A nanobody against the lipoprotein carrier LolA

The target is the outer membrane lipoprotein carrier protein LolA from Spirochaetaceae: MVKRLTAAWVCVLWVTGGLVGQEVLTAQQFFEQVAQRYAQIKDYVADITITTPQSVMRGTLFYKRPGKLRIDFSEPEDQVLVSTGEELLIYVPSERVVLQQSLSGSGLQLATGEGLALLRRNYSIAYLEGPGYVSLDPEELVAAGKGSPEPVVKLNLTWRSTRVGFRQIIMSVGQDGYMRRLKGVTVDYQEVTFDFVNIRVNQNLPDARFEYDSPPSANVYYNFLFNPES

The starting binder is a nanobody (VHH): QVQLVESGGGLVQAGGSLRLSCAASGRTSGIIAVGWFRQAPGKERDIVAAINLKNGTIYYADSVKGRFTISRDNAKNTVYLQMNSLKPEDTAVYYCNADYRPSGSDELGDSWGQGTQVTVSS

The site spans target strands carrying Ser124, Asn156, Arg167, Lys183, Val185, Tyr189 and Glu191, and loops carrying Arg163, Val187 and Asp188. Numbering is sequential along each chain, without an antibody scheme. All structures and outcomes here are computed predictions, untested by experiment.

Initially, binder Ala33, Phe37, Ile47, Ala50 and Tyr59 surround target Tyr189. The framework's Glu44 and Asp46 hydrogen-bond to target Ser124 and Asn156, and its Asp62 pairs with target Lys183. This design is the first running best.

The first variant is Y59H/D99T. Tyr59 in CDR2 rests against target Val185, Tyr189 and Glu191, while Asp99 in CDR3 forms salt bridges with target Arg163 and Arg167. Against the running best, the pair likely loses on predicted binding. The variant cannot be placed reliably. A smaller ring and a lost charge could each contribute.

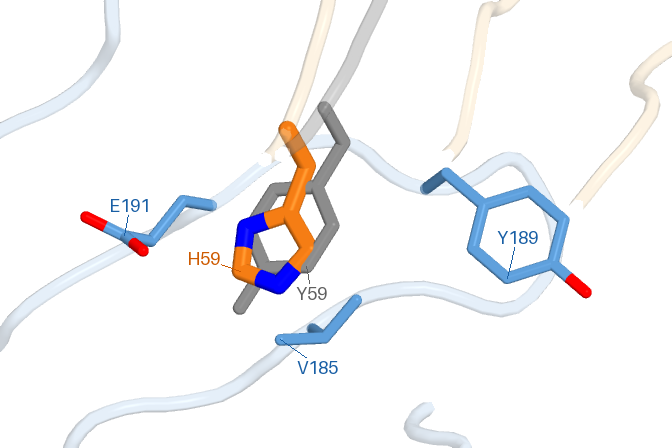
Y59H near target Val185, Tyr189 and Glu191, with the old side chain gray, the new one orange and target residues blue. These views use one predicted model apiece and draw its polar contacts as dashes; the discussion ignores those that don't recur across predictions.

A33M/G35F/D99L changes Asp99 and two CDR1 residues: Ala33, which lies against target Tyr189, and Gly35, which grazes it. Predicted affinity is sharply down. No dependable binding mode emerges. Crowding around Tyr189 is plausible, but the swaps cannot be separated.

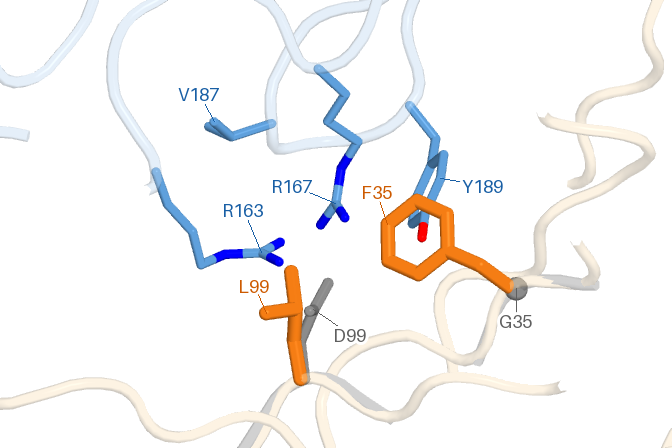
D99L and G35F overlaid on the earlier pose, with target Arg163, Arg167, Val187 and Tyr189.

G109E replaces a CDR3 glycine that has no stable contact with the target. Computed binding strength seems higher than for the running best. Glu109 makes no lasting contact either, so the contacts do not explain the gain, although glutamate might restrict the loop's flexibility. The swap is carried forward. In this new running best, binder Asp99 pairs with target Arg167 and binder Asp110 with target Arg163.

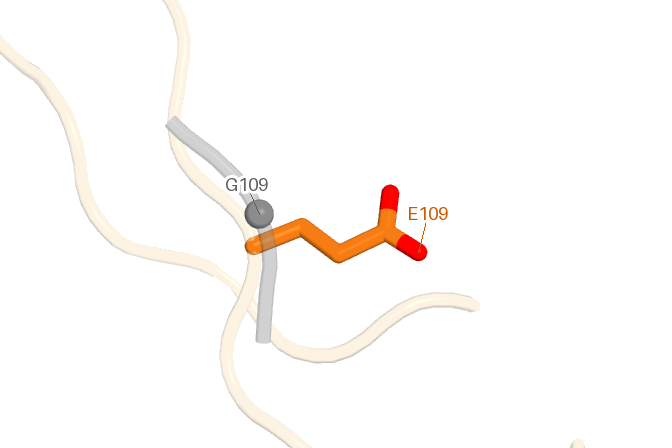
G109E, with no target residue close enough to draw.

A33G/D110Q removes the CDR1 methyl group beside target Tyr189 and the CDR3 charge facing target Arg163. Introducing these swaps is predicted to lower binding greatly. The pose becomes uncertain. Glutamine cannot form a salt bridge, a possible cause, though neither swap is isolated here.

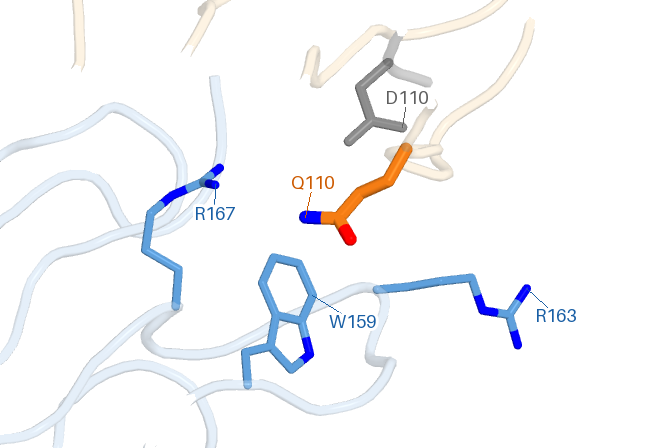
D110Q with target Trp159, Arg163 and Arg167.

N55V alters a CDR2 asparagine with no persistent target contact. Against the running best, it likely loses on modelled binding. Val55 is equally detached, leaving the loss unexplained by contacts.

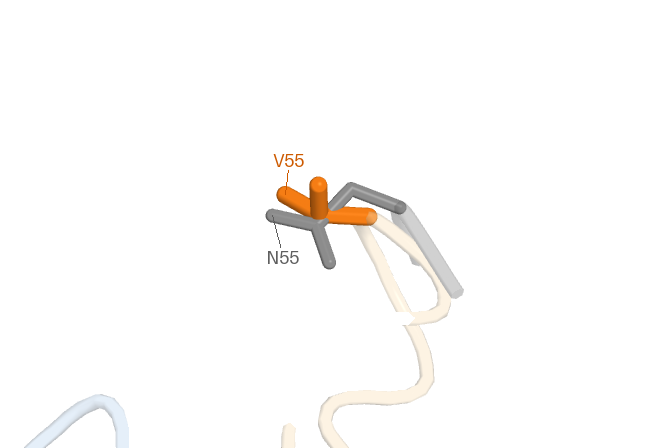
N55V, with no target residue within drawing range.

A50W puts the largest side chain in place of a CDR2 alanine that sits against target Tyr189. Predicted affinity is down by a wide margin. The binder finds no reliable placement, probably because an indole ring cannot fit where a methyl group meets the tyrosine.

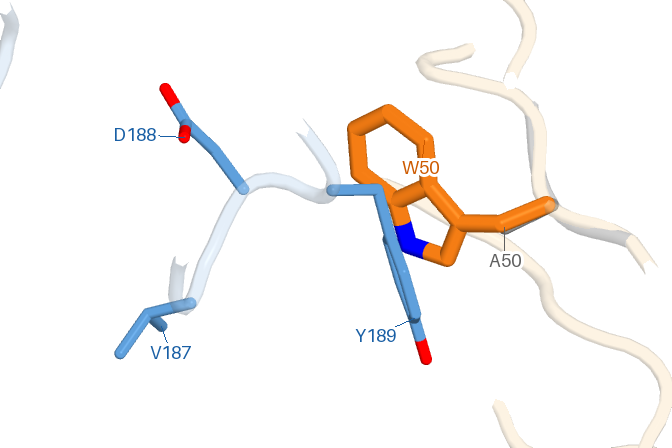
A50W overlaid on the earlier pose, with target Val187, Asp188 and Tyr189.

N97T/D99E/D106I lies entirely in CDR3. Asn97 brushes target Tyr189, Asp99 pairs with target Arg167, and Asp106 brushes target Ser230. Computed binding strength seems far lower than for the running best. Yet Thr97 hydrogen-bonds to Tyr189, Glu99 keeps the salt bridge and leans on Arg167 and Tyr189, and Ile106 meets Ser230. Binder Thr57 also reaches target Pro53, while binder Asp110 trades Arg163 for Arg167. Losing the Arg163 pairing may matter, but the added contacts give no warning of so large a drop.

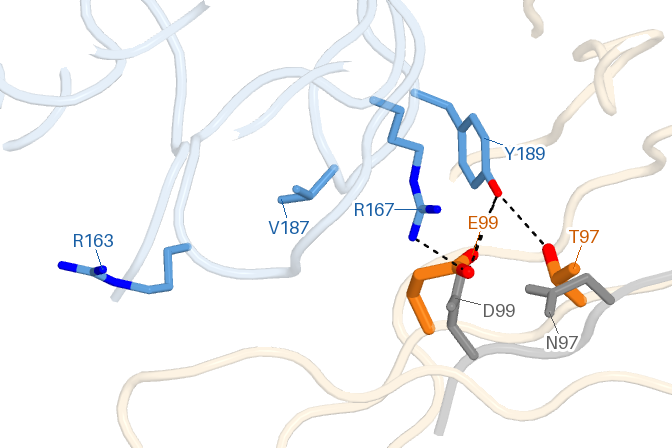
D99E and N97T with target Arg163, Arg167, Val187 and Tyr189.

A50V enlarges the alanine against target Tyr189 more modestly. Introducing it is expected to lower binding substantially. The pose is again unreliable. With valine and tryptophan each disruptive alone, position 50 appears to have little room beyond a methyl group.

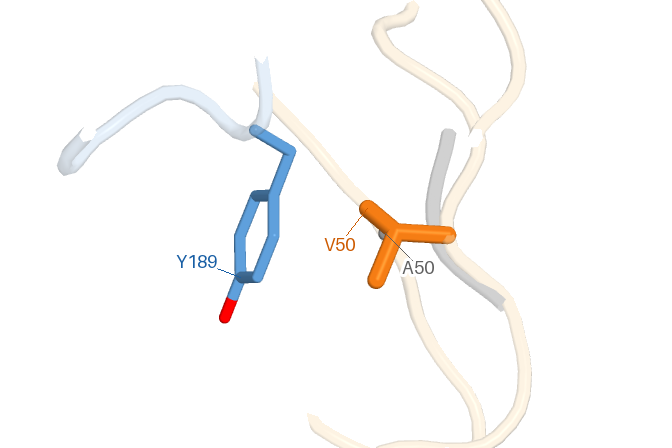
A50V beside target Tyr189.

D99G removes the CDR3 side chain that pairs with target Arg167. Against the running best, it likely loses heavily on predicted binding. No credible pose remains. Glycine gives up the salt bridge, offers no packing in exchange and may loosen the loop.

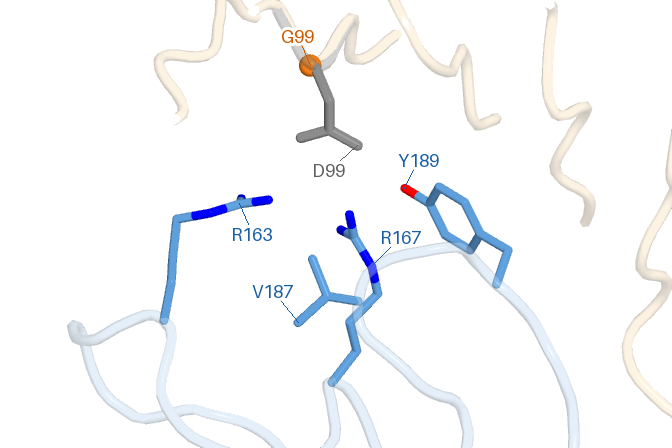
D99G overlaid on the earlier pose, with target Arg163, Arg167, Val187 and Tyr189.

D110T replaces the CDR3 aspartate paired with target Arg163. Modelled affinity is steeply down. The variant has no well-defined pose. Because this swap stands alone, it suggests that the negative charge at 110 matters, consistent with the variant containing D110Q.

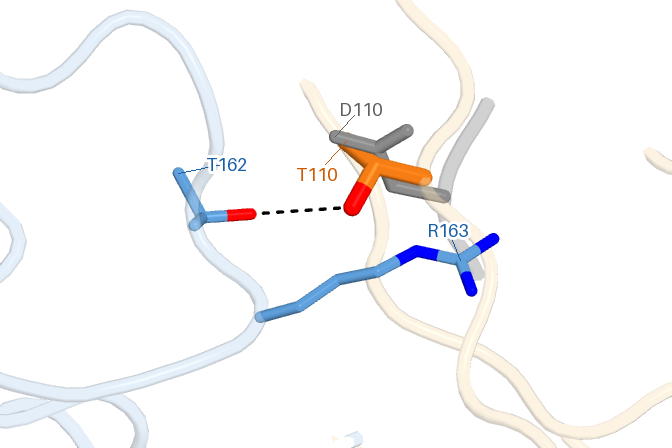
D110T with target Thr162 and Arg163.

A50K/D106L/D110W changes the alanine against target Tyr189, the aspartate skimming target Ser230 and the aspartate paired with target Arg163. Predicted binding strength seems much lower than for the running best. The binder's position is unresolved. Enlarging residue 50 and neutralizing residue 110 have each been costly alone, so either could suffice, and D106L cannot be judged.

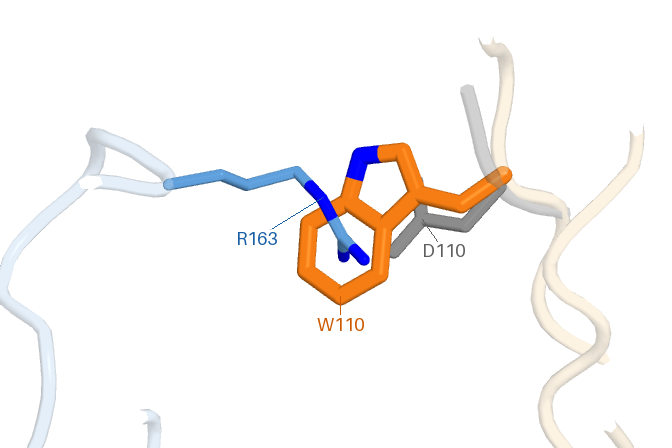
D110W overlaid on the earlier pose, with target Arg163.

D99L/L108K changes two CDR3 residues: Asp99, paired with target Arg167, and Leu108, only loosely touching target Arg163 and Val187. Introducing the pair is predicted to raise binding. Leu99 nestles against target Val187 and Asp188. Lys108 forms a salt bridge with Asp188 and hydrogen-bonds through its backbone to Arg163. It also hydrogen-bonds to the backbone of target Glu229 and lies along that residue and Ser230. Binder Asn97 gains a hydrogen bond to target Tyr189, and binder Asp110 picks up Arg167.

The loop seems to redistribute its work, with Asp110 serving the arginines while leucine supplies packing that glycine could not. Neither swap earns the credit alone, and both are carried forward in the new running best.

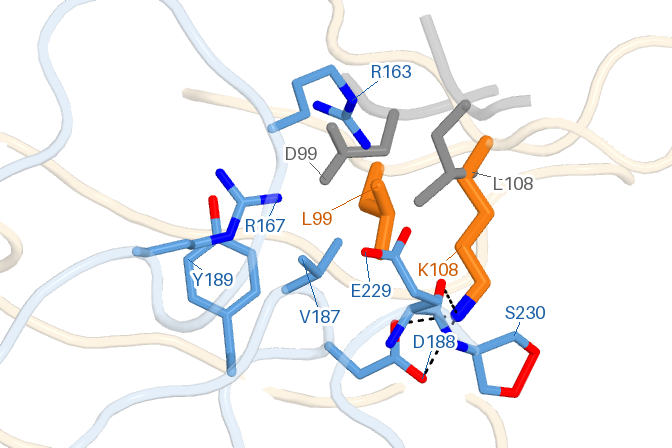
L108K and D99L with target Arg163, Arg167, Val187, Asp188, Tyr189, Glu229 and Ser230.

A33G/N55V/S105T touches every CDR. Ala33 rests on target Tyr189, Asn55 now grazes target Gln190, and Ser105 has no regular contact. Against the running best, the combination likely wins on computed binding. Gly33 only brushes Tyr189, Val55 brushes target Gln54 and Gln190, and Thr105 stays clear. Binder Ile32 and Asn52 gain contact with target Asp188 and Gln190, respectively, while binder Glu44 loses its hydrogen bond to Ser124 and binder Ile47 leaves Tyr189.

A small reseating of the binder may explain the gain, with no single swap identifiable as its cause. A33G and N55V both appeared in weaker predictions earlier, so context evidently matters. All three swaps join the running best.

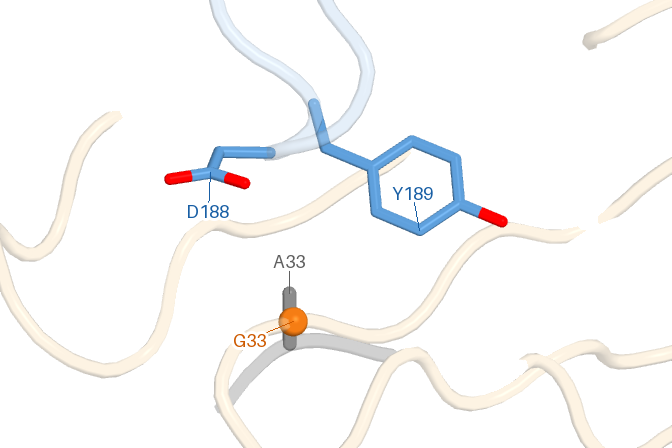
A33G with target Asp188 and Tyr189.

N97L replaces the CDR3 asparagine that lies against target Tyr189 and hydrogen-bonds to it. Predicted affinity is far down. Leu97 holds no stable contact and the pose shifts, with binder Ile32 leaving target Asp188 and binder Ile47 losing target Arg167 and Gln168. Leucine is similar in size but lacks a polar group, so the hydrogen bond probably helps locate the binder. The earlier Thr97 variant shows that this bond alone is no guarantee.

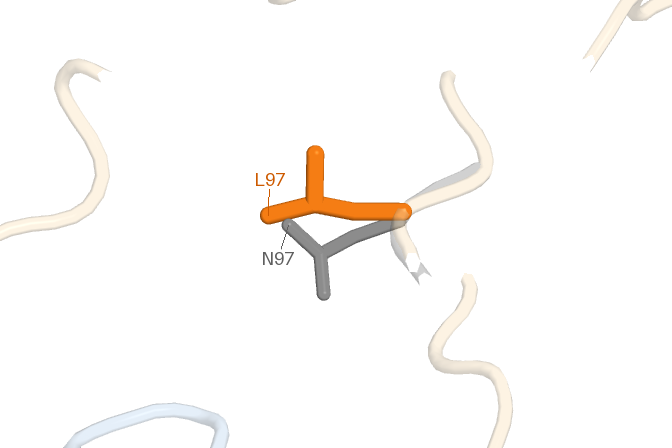
N97L with the old binder overlaid on the new pose and no target residue near enough to draw.

I51E/L99R changes CDR2 Ile51, at the fringe of target Tyr189, and Leu99, against target Val187 and Asp188. Modelled binding strength seems lower than for the running best. Glu51 remains marginal. Arg99 keeps Val187 and forms a salt bridge with Asp188, but approaches the like charge of target Arg167. Binder Glu44 regains its hydrogen bond and Val55 settles on target Gln54, whereas the binder-to-target contacts Ile32–Asp188, Asp46–Asn156 and Asp110–Arg163 disappear. Repulsion may offset the new salt bridge, though I51E could also contribute.

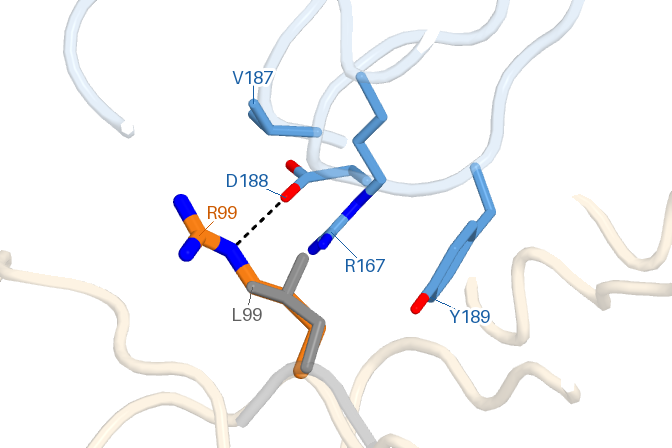
L99R with target Arg167, Val187, Asp188 and Tyr189.

T57W/L99Y/D106Y introduces aromatic rings at CDR2 Thr57, which meets target Pro53, at Leu99, against target Val187 and Asp188, and at Asp106, now out of steady contact. Introducing them is expected to lower binding markedly. Trp57 extends to target Gln54, Tyr99 extends to target Tyr189, and Tyr106 stays unengaged. Binder Glu44 recovers its bond to Ser124, and binder Ile47 exchanges Arg167 for packing with Gln168 and Tyr189. Binder Ile32 and Lys108, however, lose their contact and salt bridge with Asp188. The added bulk may displace these partners, although no one ring can be blamed.

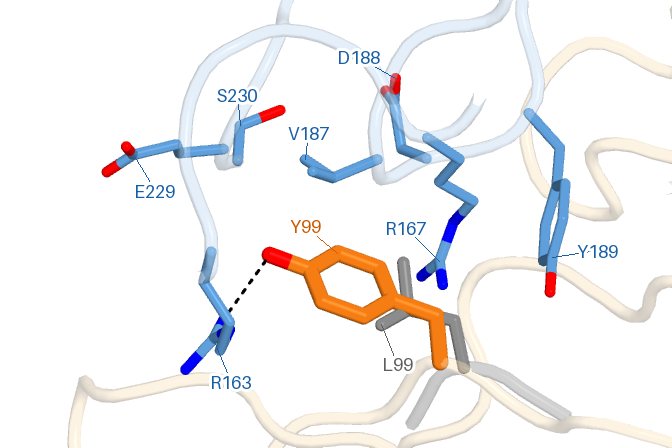
L99Y with target Arg163, Arg167, Val187, Asp188, Tyr189, Glu229 and Ser230.

G35M/I51M/K108Y changes Gly35 and Ile51, both in light contact with target Tyr189, and Lys108, which bonds to target Arg163 and Asp188. Against the running best, it likely loses by a large margin on predicted binding. No trustworthy pose results. Tyrosine cannot keep the Asp188 salt bridge, and methionine at 35 may crowd Tyr189, but their effects are confounded.

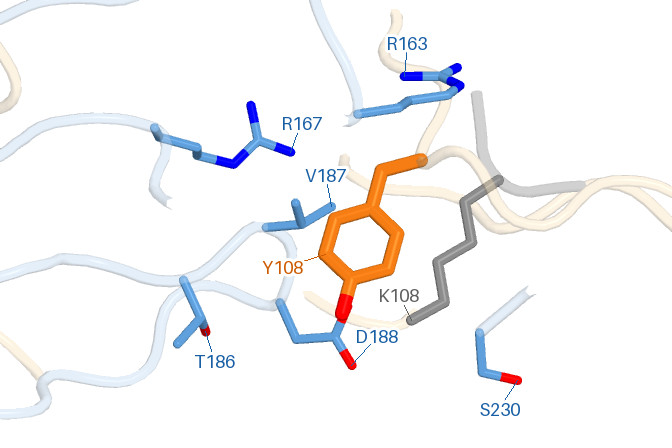
K108Y overlaid on the earlier pose, with target Arg163, Arg167, Thr186, Val187, Asp188 and Ser230.

The best design overall carries A33G/N55V/D99L/S105T/L108K/G109E, with a confidently modelled interface and far better predicted binding than the start. Its sequence is: QVQLVESGGGLVQAGGSLRLSCAASGRTSGIIGVGWFRQAPGKERDIVAAINLKVGTIYYADSVKGRFTISRDNAKNTVYLQMNSLKPEDTAVYYCNALYRPSGTDEKEDSWGQGTQVTVSS

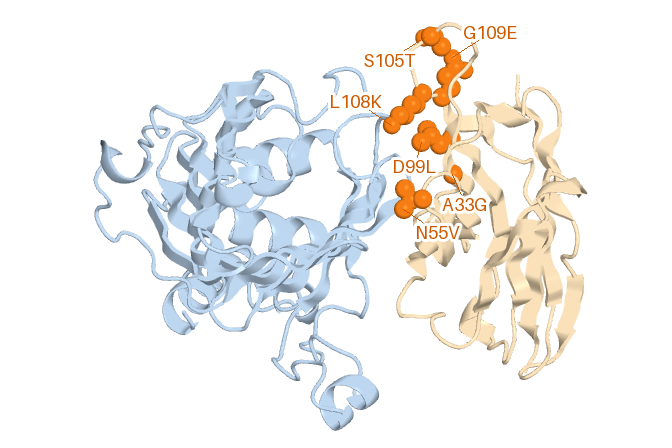
The final complex, with the target pale blue, the binder pale orange and side chains that differ from the start as orange spheres.

The predictions favor a close fit around target Tyr189, with binder Phe37, a small Ala50 and a hydrogen-bonding Asn97. Across the target's charged patch, they favor aspartate at binder 110 for Arg163 and Arg167, and leucine at 99 together with lysine at 108 for Val187 and Asp188. The clearest single-swap support is for positions 50, 97 and 110, and for Glu109, whose benefit remains unexplained. Supporting contacts, mostly untested individually, join binder Ile47 and Tyr59 to target Val185, binder Asp46 to Asn156, and binder Asp62 to Lys183.

The predictions disfavor enlarging residue 50, neutralizing 110, making 97 nonpolar or stripping 99 of its side chain. More tentatively, they argue against bulk at 35, arginine or tyrosine at 99, and losing the positive charge at 108. Added contacts appear to be a poor trade when they cost the salt bridges to target Arg163 or Asp188.